Mutations in a minibinder against a NUDIX hydrolase

The target is a NUDIX hydrolase from Actinomycetota.

Target sequence: MAITNDAGKRLSDYPRPSVAVDTAVLTVSGDELCILVVAHYKAPGYDWALPGTFLHEGERLADAVLRSLREKAHVSGRQPKQLHVFDEPRRDPRGWVLSVAHVDVVPLEELEQALATDGVKLLPVAARVPDLPYDHPAIIAKAMERARAAYRSEPDPGGLLTGAFTLRDLRMVHQAVMGEELQRDTFRRLMEPQLVPTGEMTDGARGRPSRLFRRPR

Starting binder sequence: MTPEQRQIIEKAIERLNRHLRWAQRRAKKNATDLVLDRIIELSSEIGALVAALKNDDPSLVPFLQ

A model of the two together, with the target as the first chain:
């Protein structure tokens, strides 16, 4: 039996876009914010793009994201968060495509194997968003905005620092994400109350010993 | 065809050959179905562009239409 709306139309009477997922994988490398890109030959004039794919029939968006990261970027073991639906009608010159963009902040160490693969690399984004196909620059800008908002108020919410760290380690990571210098005393006052002291110190080989902290659980 | 059209096709061939080399290196490490299909697609596209140059026929190239 056909199910119709109030105007007597069936679902099949409504044209349907293709649905893509594109994932902004952000990391810090060389003290600057970077975006992971993959080799992409389907956009004339471009060699690189965000890892992405089209949604398959019966597939959930989150599974398409994981499939794209695994197959195109050689990244696994992550749970990117949904960022925004990019719905400009002509964003993809091949046809009517929506992108349900996702974002993840990933420690550089977790990307080492992916980055050793031909066709996977990082681009710096602190000074300018790179020229990429489709609306990928807008996706990156939105992802950076989301990451920076989280880094403004919480200590390393993306987990870029592993293990114990000093307040200086934390500030340097936040500085890289924010793309601006952060004042030591202002940063300490905001962040230190949110940290868990380990009770240990650095050994002082590079100056006076500093307290070690970890993030809250 | 015009010199401009020829240059556009030649640049496209050069770009697609870079992608083919990347895909071939990936296949040497791990020959997944995805990588092999990519190699087949790239080879087919390069072949079509080469044929357009050889036959001096820009109508064989969709992105010039």
């Amino acid at each position: 039996m056909a199910i119709t709306n109030d105007a007597g139309k069936r679902l099949s009477d409504y044209p349907r876009p293709s649905v893509a997922v594109d994932t902004a994988v952000l990391t810090v490398s060389g003290d600057e914010l970077c975006i992971l890109v993959v080799a992409h030959y389907k956009a004339p004039g471009y060699d690189w793009a965000l890892p992405g794919t089209f949604l398959h029939e019966g597939e959930r968006l989150a599974d398409a994201v994981l499939r794209s990261l695994r197959e195109k970027a050689h990244v696994s073991g992550r749970q990117p968060k949904q960022l925004h639906v990019f719905d400009e009608p002509r964003r993809d010159p091949r046809g009517w495509v929506l992108s349900v963009a996702h974002v993840d902040v990933v420690p550089l160490e977790e990307l080492e194997q992916a980055l050793a693969t031909d066709g996977v690399k990082l681009l710096p984004v602190a000074a300018r968003v790179p020229d990429l196909p489709y609306d990928h620059p807008a996706i990156i800008a939105k992802a950076m905005e989301r990451a920076r908002a989280a880094y403004r108020s919480e200590p390393d919410p993306g987990g870029l620092l592993t293990g114990a760290f000093t307040l200086r380690d934390l500030r340097m990571v936040h500085q890289a994400v924010m793309g601006e210098e952060l004042q030591r005393d202002t940063f300490r006052r905001l962040m230190e109350p949110q940290l868990v002291p380990t009770g240990e110190m650095t050994d002082g080989a590079r100056g006076r010993p500093s307290r070690l902290f970890r993030r809250p659980r | 065809m015009t010199p401009e059209q020829r240059q556009i096709i030649e640049k496209a061939i050069e770009r697609l050959n870079r992608h083919l080399r990347w895909a071939q290196r990936r296949a040497k490490k791990n020959a997944t179905d995805l990588v092999l299909d990519r190699i087949i697609e790239l080879s087919s596209e390069i072949g079509a562009l080469v044929a357009a140059l050889k036959n001096d026929d820009p109508s064989l190239v969709p992105f010039l239409q």

All structures and changes in binding described here are computed predictions, and none has been checked by measurement.

Trial 1. Problem: What does F63D, in the binder's C-terminal loop, do to the starting design? Solution: The modelled interaction gets weaker. F63 has no steady contact with the target, and the aspartate variant cannot be placed reliably, so contacts do not explain the loss. The start remains the working design.

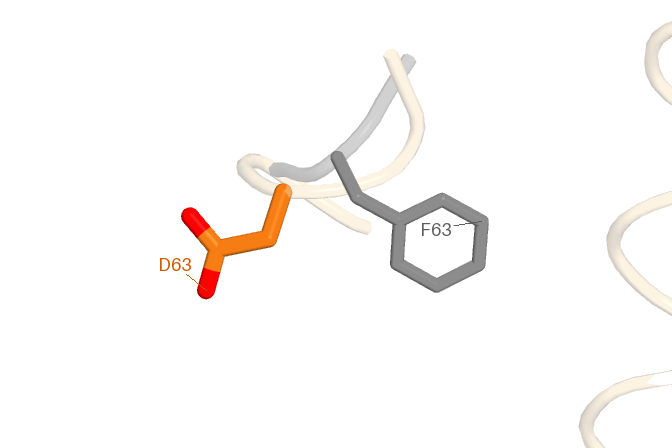
F63D overlaid on the earlier pose, with the old side chain gray and the new one orange; target residues, otherwise blue, are too distant to appear. The close-ups each come from a single predicted structure, whose polar contacts are dashed; the text follows the consensus of the predictions, so the two can differ.

Trial 2. Problem: How does W22R/R38Q, one mutation in each helix, compare? Solution: It ranks lower. W22 rests against target A39, D47 and W48, and R38 against target Y41, while the variant's placement is uncertain. Losing the broad aromatic ring may matter, but the two mutations cannot be judged separately.

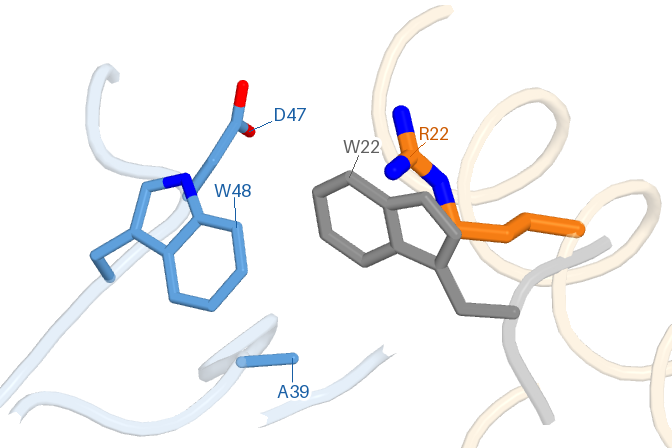
W22R with target A39, D47 and W48.

Trial 3. Problem: What follows from R15N in helix 1? Solution: The variant is less likely to bind, by the model. R15 hydrogen-bonds to the backbone of target Y41 and Y46 and lies against D47. Asparagine yields no dependable pose and is probably too short to span that loop.

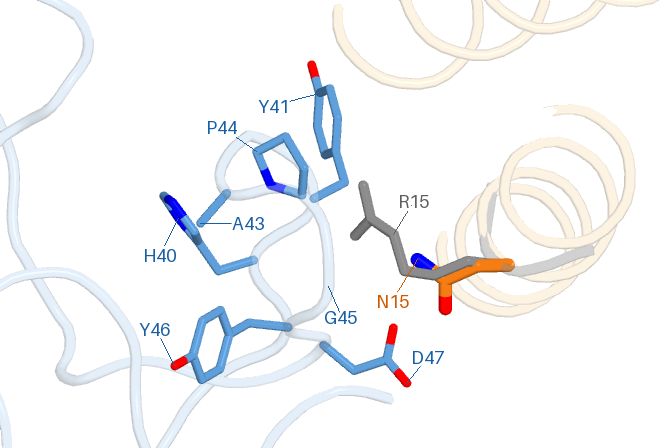
R15N on the earlier pose, with target residues including Y41, Y46 and D47.

Trial 4. Problem: Does E41F in helix 2 help or hurt? Solution: It is computed to be unfavorable. Binder E41 forms a hydrogen bond with target Y41 and a salt bridge with target K42. A phenylalanine side chain can make neither, a likely reason for the loss, though its own contacts are unresolved.

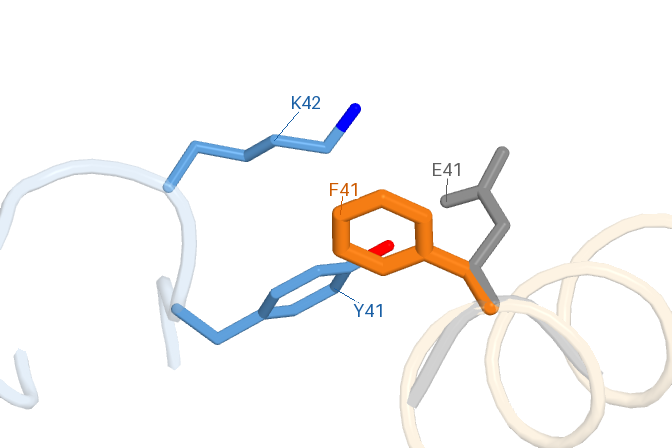
E41F on the earlier pose, with target Y41 and K42.

Trial 5. Problem: What about reversing that charge with E41K? Solution: A weaker binder is expected. No trustworthy arrangement emerges, but lysine would put a positive charge beside target K42, presumably replacing attraction with repulsion.

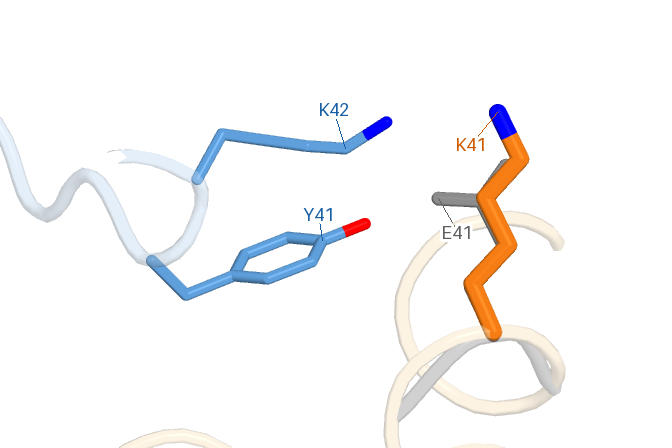
E41K on the earlier pose, with target Y41 and K42.

Trial 6. Problem: How does R15S fare in helix 1? Solution: It ranks lower, and its position on the target is unclear. Serine, like asparagine, is polar but short and neutral, which suggests that holding the backbone of target Y41 and Y46 takes arginine's reach or charge.

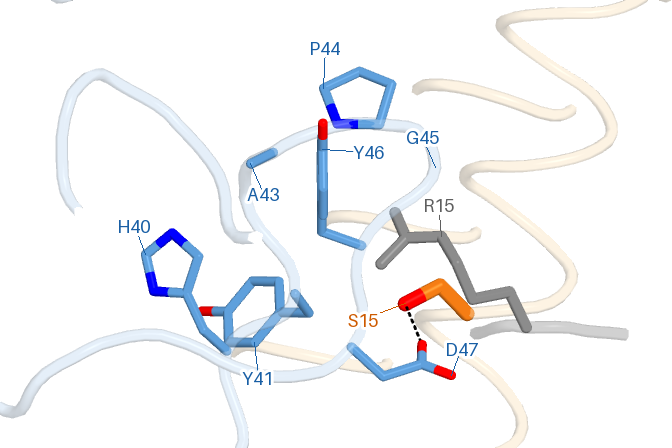
R15S with target residues including Y41, Y46 and D47.

Trial 7. Problem: What happens with R25G/E45K, in helices 1 and 2? Solution: The modelled interaction weakens, leaving no reliable pose. Glycine removes R25's salt bridge to target D118 and may loosen the helix. Binder E45 only grazes target Y41, but lysine there could repel nearby K42. Either mutation may be responsible.

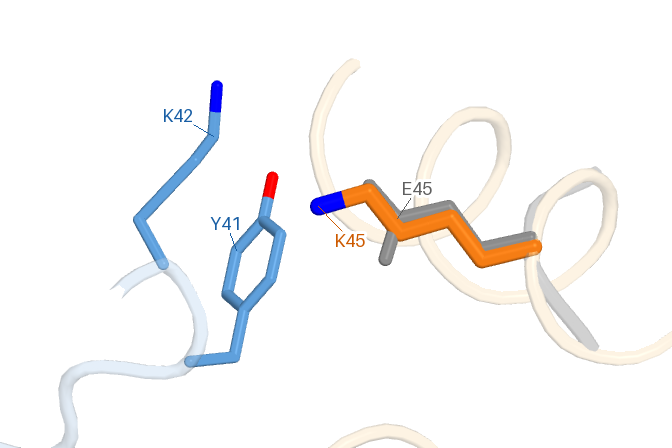
E45K on the earlier pose, with target Y41 and K42.

Trial 8. Problem: What is the effect of R38E, a charge reversal in helix 2? Solution: The modelled interaction gets stronger. Both side chains pack against target Y41, so the gain may come from charge, with glutamate better suited to nearby target K72, although no salt bridge appears. Binder R15 also gains contact with target G45, and R26 moves its hydrogen bond from the backbone of target E71 to that of D118. R38E enters the working design.

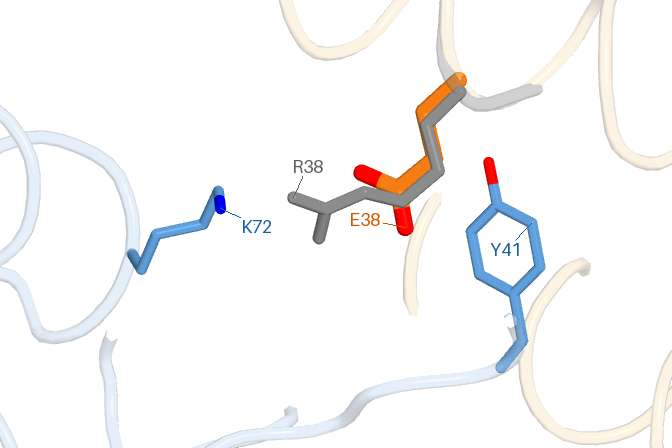
R38E with target Y41 and K72.

Trial 9. Problem: Where does L16I/R18N, in helix 1, rank? Solution: Far lower, with no dependable placement. Asparagine cannot keep R18's salt bridge to target D47, and isoleucine reshapes a position that touches target Y41 in the starting design. This trial alone cannot divide the cost between them.

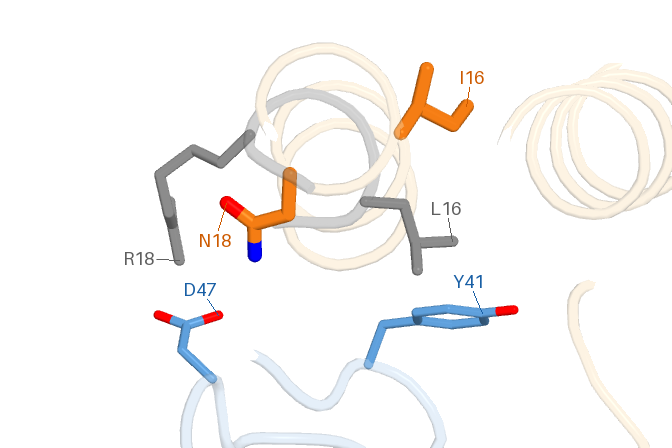
L16I/R18N on the earlier pose, with target Y41 and D47.

Trial 10. Problem: What does E41P do in helix 2? Solution: Binding becomes less likely, by the model. Proline only brushes target Y41, giving up glutamate's packing and hydrogen bond there and its salt bridge to K42. Binder R15 also loses contact with target G45. Lacking a backbone NH, proline may disturb the helix as well.

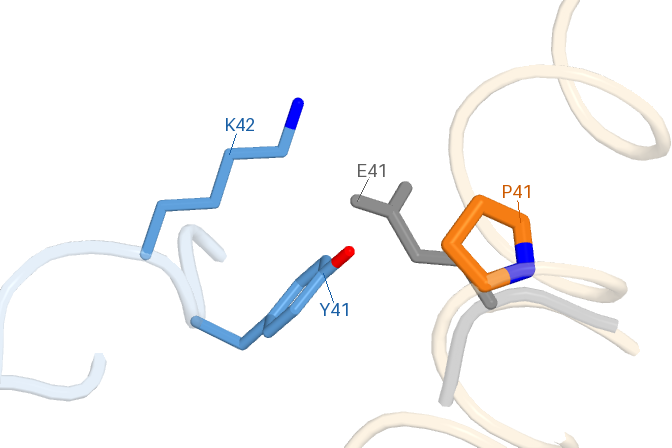
E41P with target Y41 and K42.

Trial 11. Problem: How does the single helix 1 mutation R18Y compare? Solution: The variant is expected to be a much weaker binder. Its pose is uncertain, but neutral tyrosine cannot form arginine's salt bridge with target D47. With nothing else changed, this points to that charge pair as an important anchor.

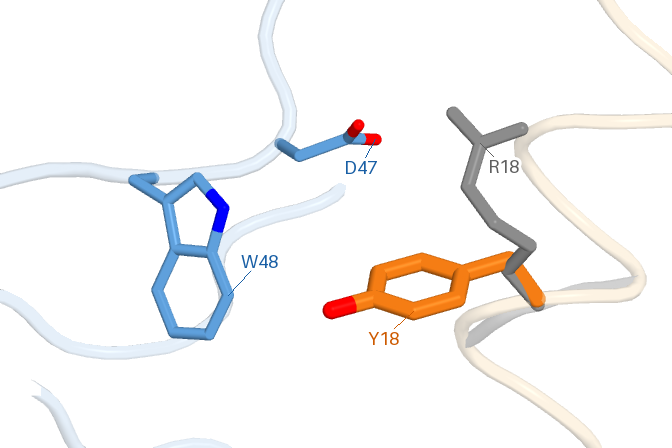
R18Y on the earlier pose, with target D47 and W48.

Trial 12. Problem: What comes of L42I/E45M in helix 2? Solution: The pair is computed to be favorable. I42 keeps leucine's contact with target Y41, and M45 settles against that residue where glutamate hardly reached it. A fuller nonpolar surface around the ring plausibly helps, though neither mutation is tested alone. Both join R38E in the working design.

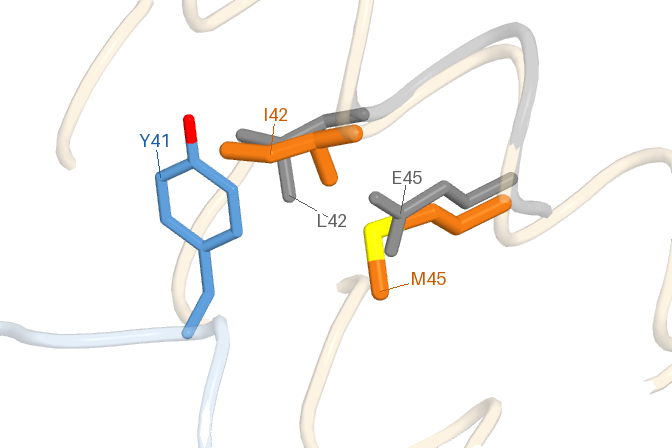
L42I/E45M with target Y41.

Trial 13. Problem: How does the design respond to H19N in helix 1? Solution: The modelled interaction gets much weaker. H19 nestles among target A39, H40, Y41 and D47 and hydrogen-bonds to D47. The asparagine variant cannot be placed with confidence; its smaller side chain probably fails to fill this central site.

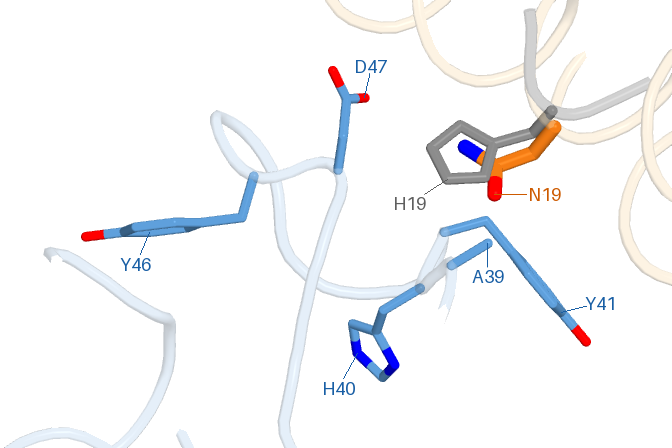
H19N with target A39, H40, Y41, Y46 and D47.

Trial 14. Problem: What results from E41W in helix 2? Solution: The variant ranks far lower. Tryptophan still lies against target Y41, but the hydrogen bond to it and the salt bridge to K42 are gone. Binder M45 also loses its packing with Y41, perhaps crowded out by the bulky ring.

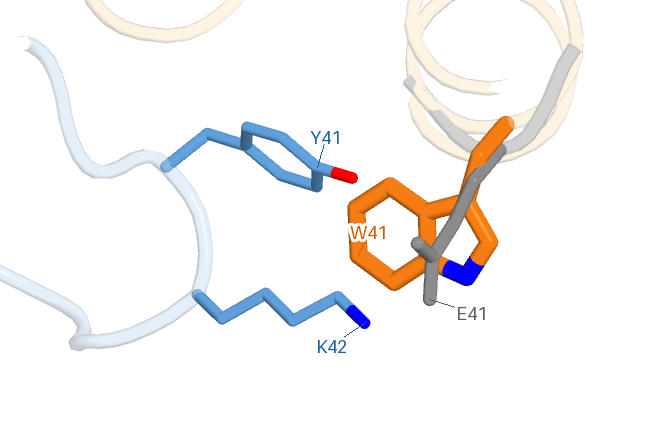
E41W with target Y41 and K42.

Trial 15. Problem: How does L64M, in the C-terminal loop, fare? Solution: Predicted binding is about unchanged. Leucine only skims target P44 and methionine makes no lasting contact, so little seems to be at stake. The working design keeps L64.

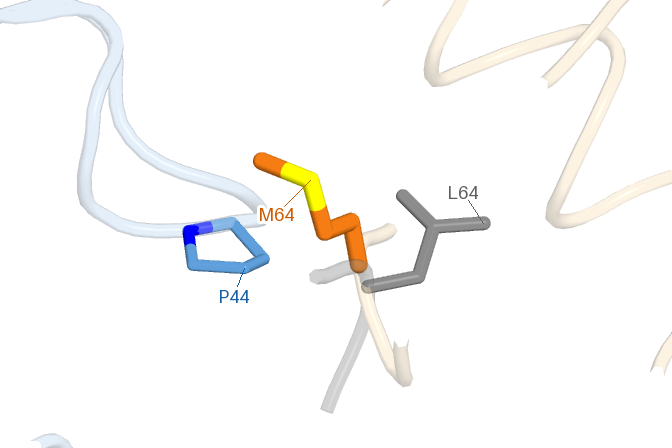
L64M with target P44.

Trial 16. Problem: What does A12E do in helix 1? Solution: A stronger binder is expected. Alanine has no steady contact, whereas the longer glutamate reaches target P44 and hydrogen-bonds to the backbone of G45, probably securing that loop. Binder R15 gains packing with target Y41 and Y46, and W22 with target D47, while R26 loses its contact with target T117 and its hydrogen bond to the D118 backbone. A12E is carried forward.

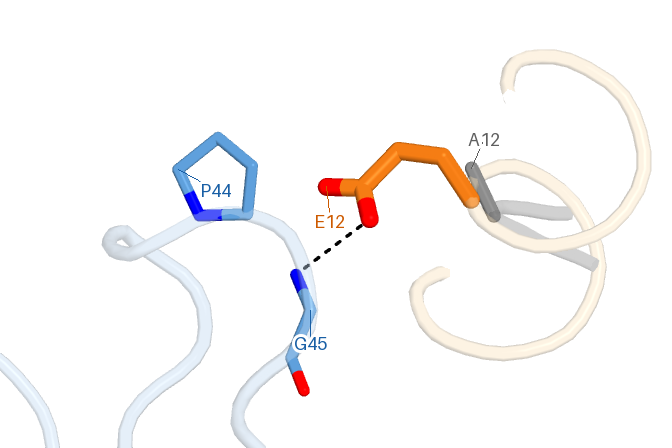
A12E with target P44 and G45.

Trial 17. Problem: What is the outcome of R18Y/H19M, at adjacent helix 1 positions? Solution: It is computed to be strongly unfavorable. Y18 makes no stable contact, and M19 touches target Y41 and D47 but loses A39, H40 and the hydrogen bond to D47. Binder R15 picks up a salt bridge to D47, apparently too little compensation, and its packing with Y41 disappears, as does that of W22 with D47. R18Y is costly alone, so methionine's share is unknown.

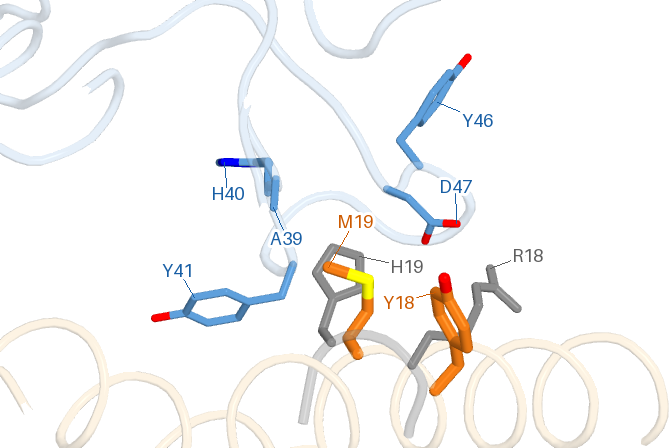
R18Y/H19M with target A39, H40, Y41, Y46 and D47.

Trial 18. Problem: What about a larger ring in helix 1, with H19W? Solution: The variant is far less likely to bind, by the model. Tryptophan keeps histidine's packing partners and a hydrogen bond to target D47, so its own contacts do not explain the drop. However, binder W22 loses packing with target D47 and W48, and R15 with target Y41, suggesting that the extra bulk displaces its neighbors.

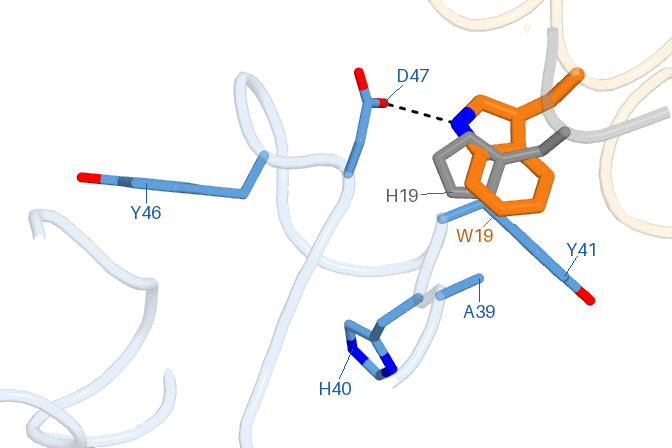
H19W with target A39, H40, Y41, Y46 and D47.

The best design overall carries A12E/R38E/L42I/E45M. It ranks far higher than the start, and its interface is predicted with confidence.

Final binder sequence: MTPEQRQIIEKEIERLNRHLRWAQRRAKKNATDLVLDEIIEISSMIGALVAALKNDDPSLVPFLQ

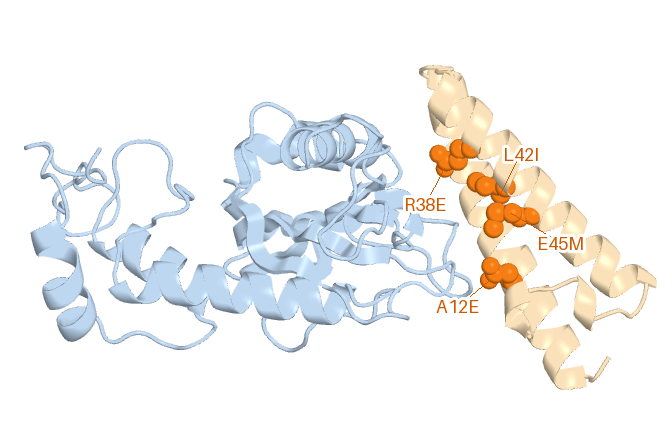
The final complex, with the target pale blue, the binder pale orange and side chains that differ from the start as orange spheres.

The predictions favor a binder that grips the target loop from A39 to W48 with both helices. On helix 1, they prefer glutamate at 12 and arginine at 15 for hydrogen bonds to the loop's backbone, arginine at 18 to pair with target D47, and histidine at 19, which outranks both a smaller and a larger replacement. Binder W22 covers target A39, D47 and W48, and R25 pairs with target D118, though neither is tested alone.

On helix 2, the predictions favor surrounding target Y41 with glutamate at 38, the nonpolar pair I42 and M45, and glutamate at 41, which also pairs with target K42. They disfavor short side chains at binder position 15, loss of the positive charge at 18, resizing of 19, an aromatic residue, lysine or proline at 41, and aspartate in place of F63, which rests against target P44 in the final model.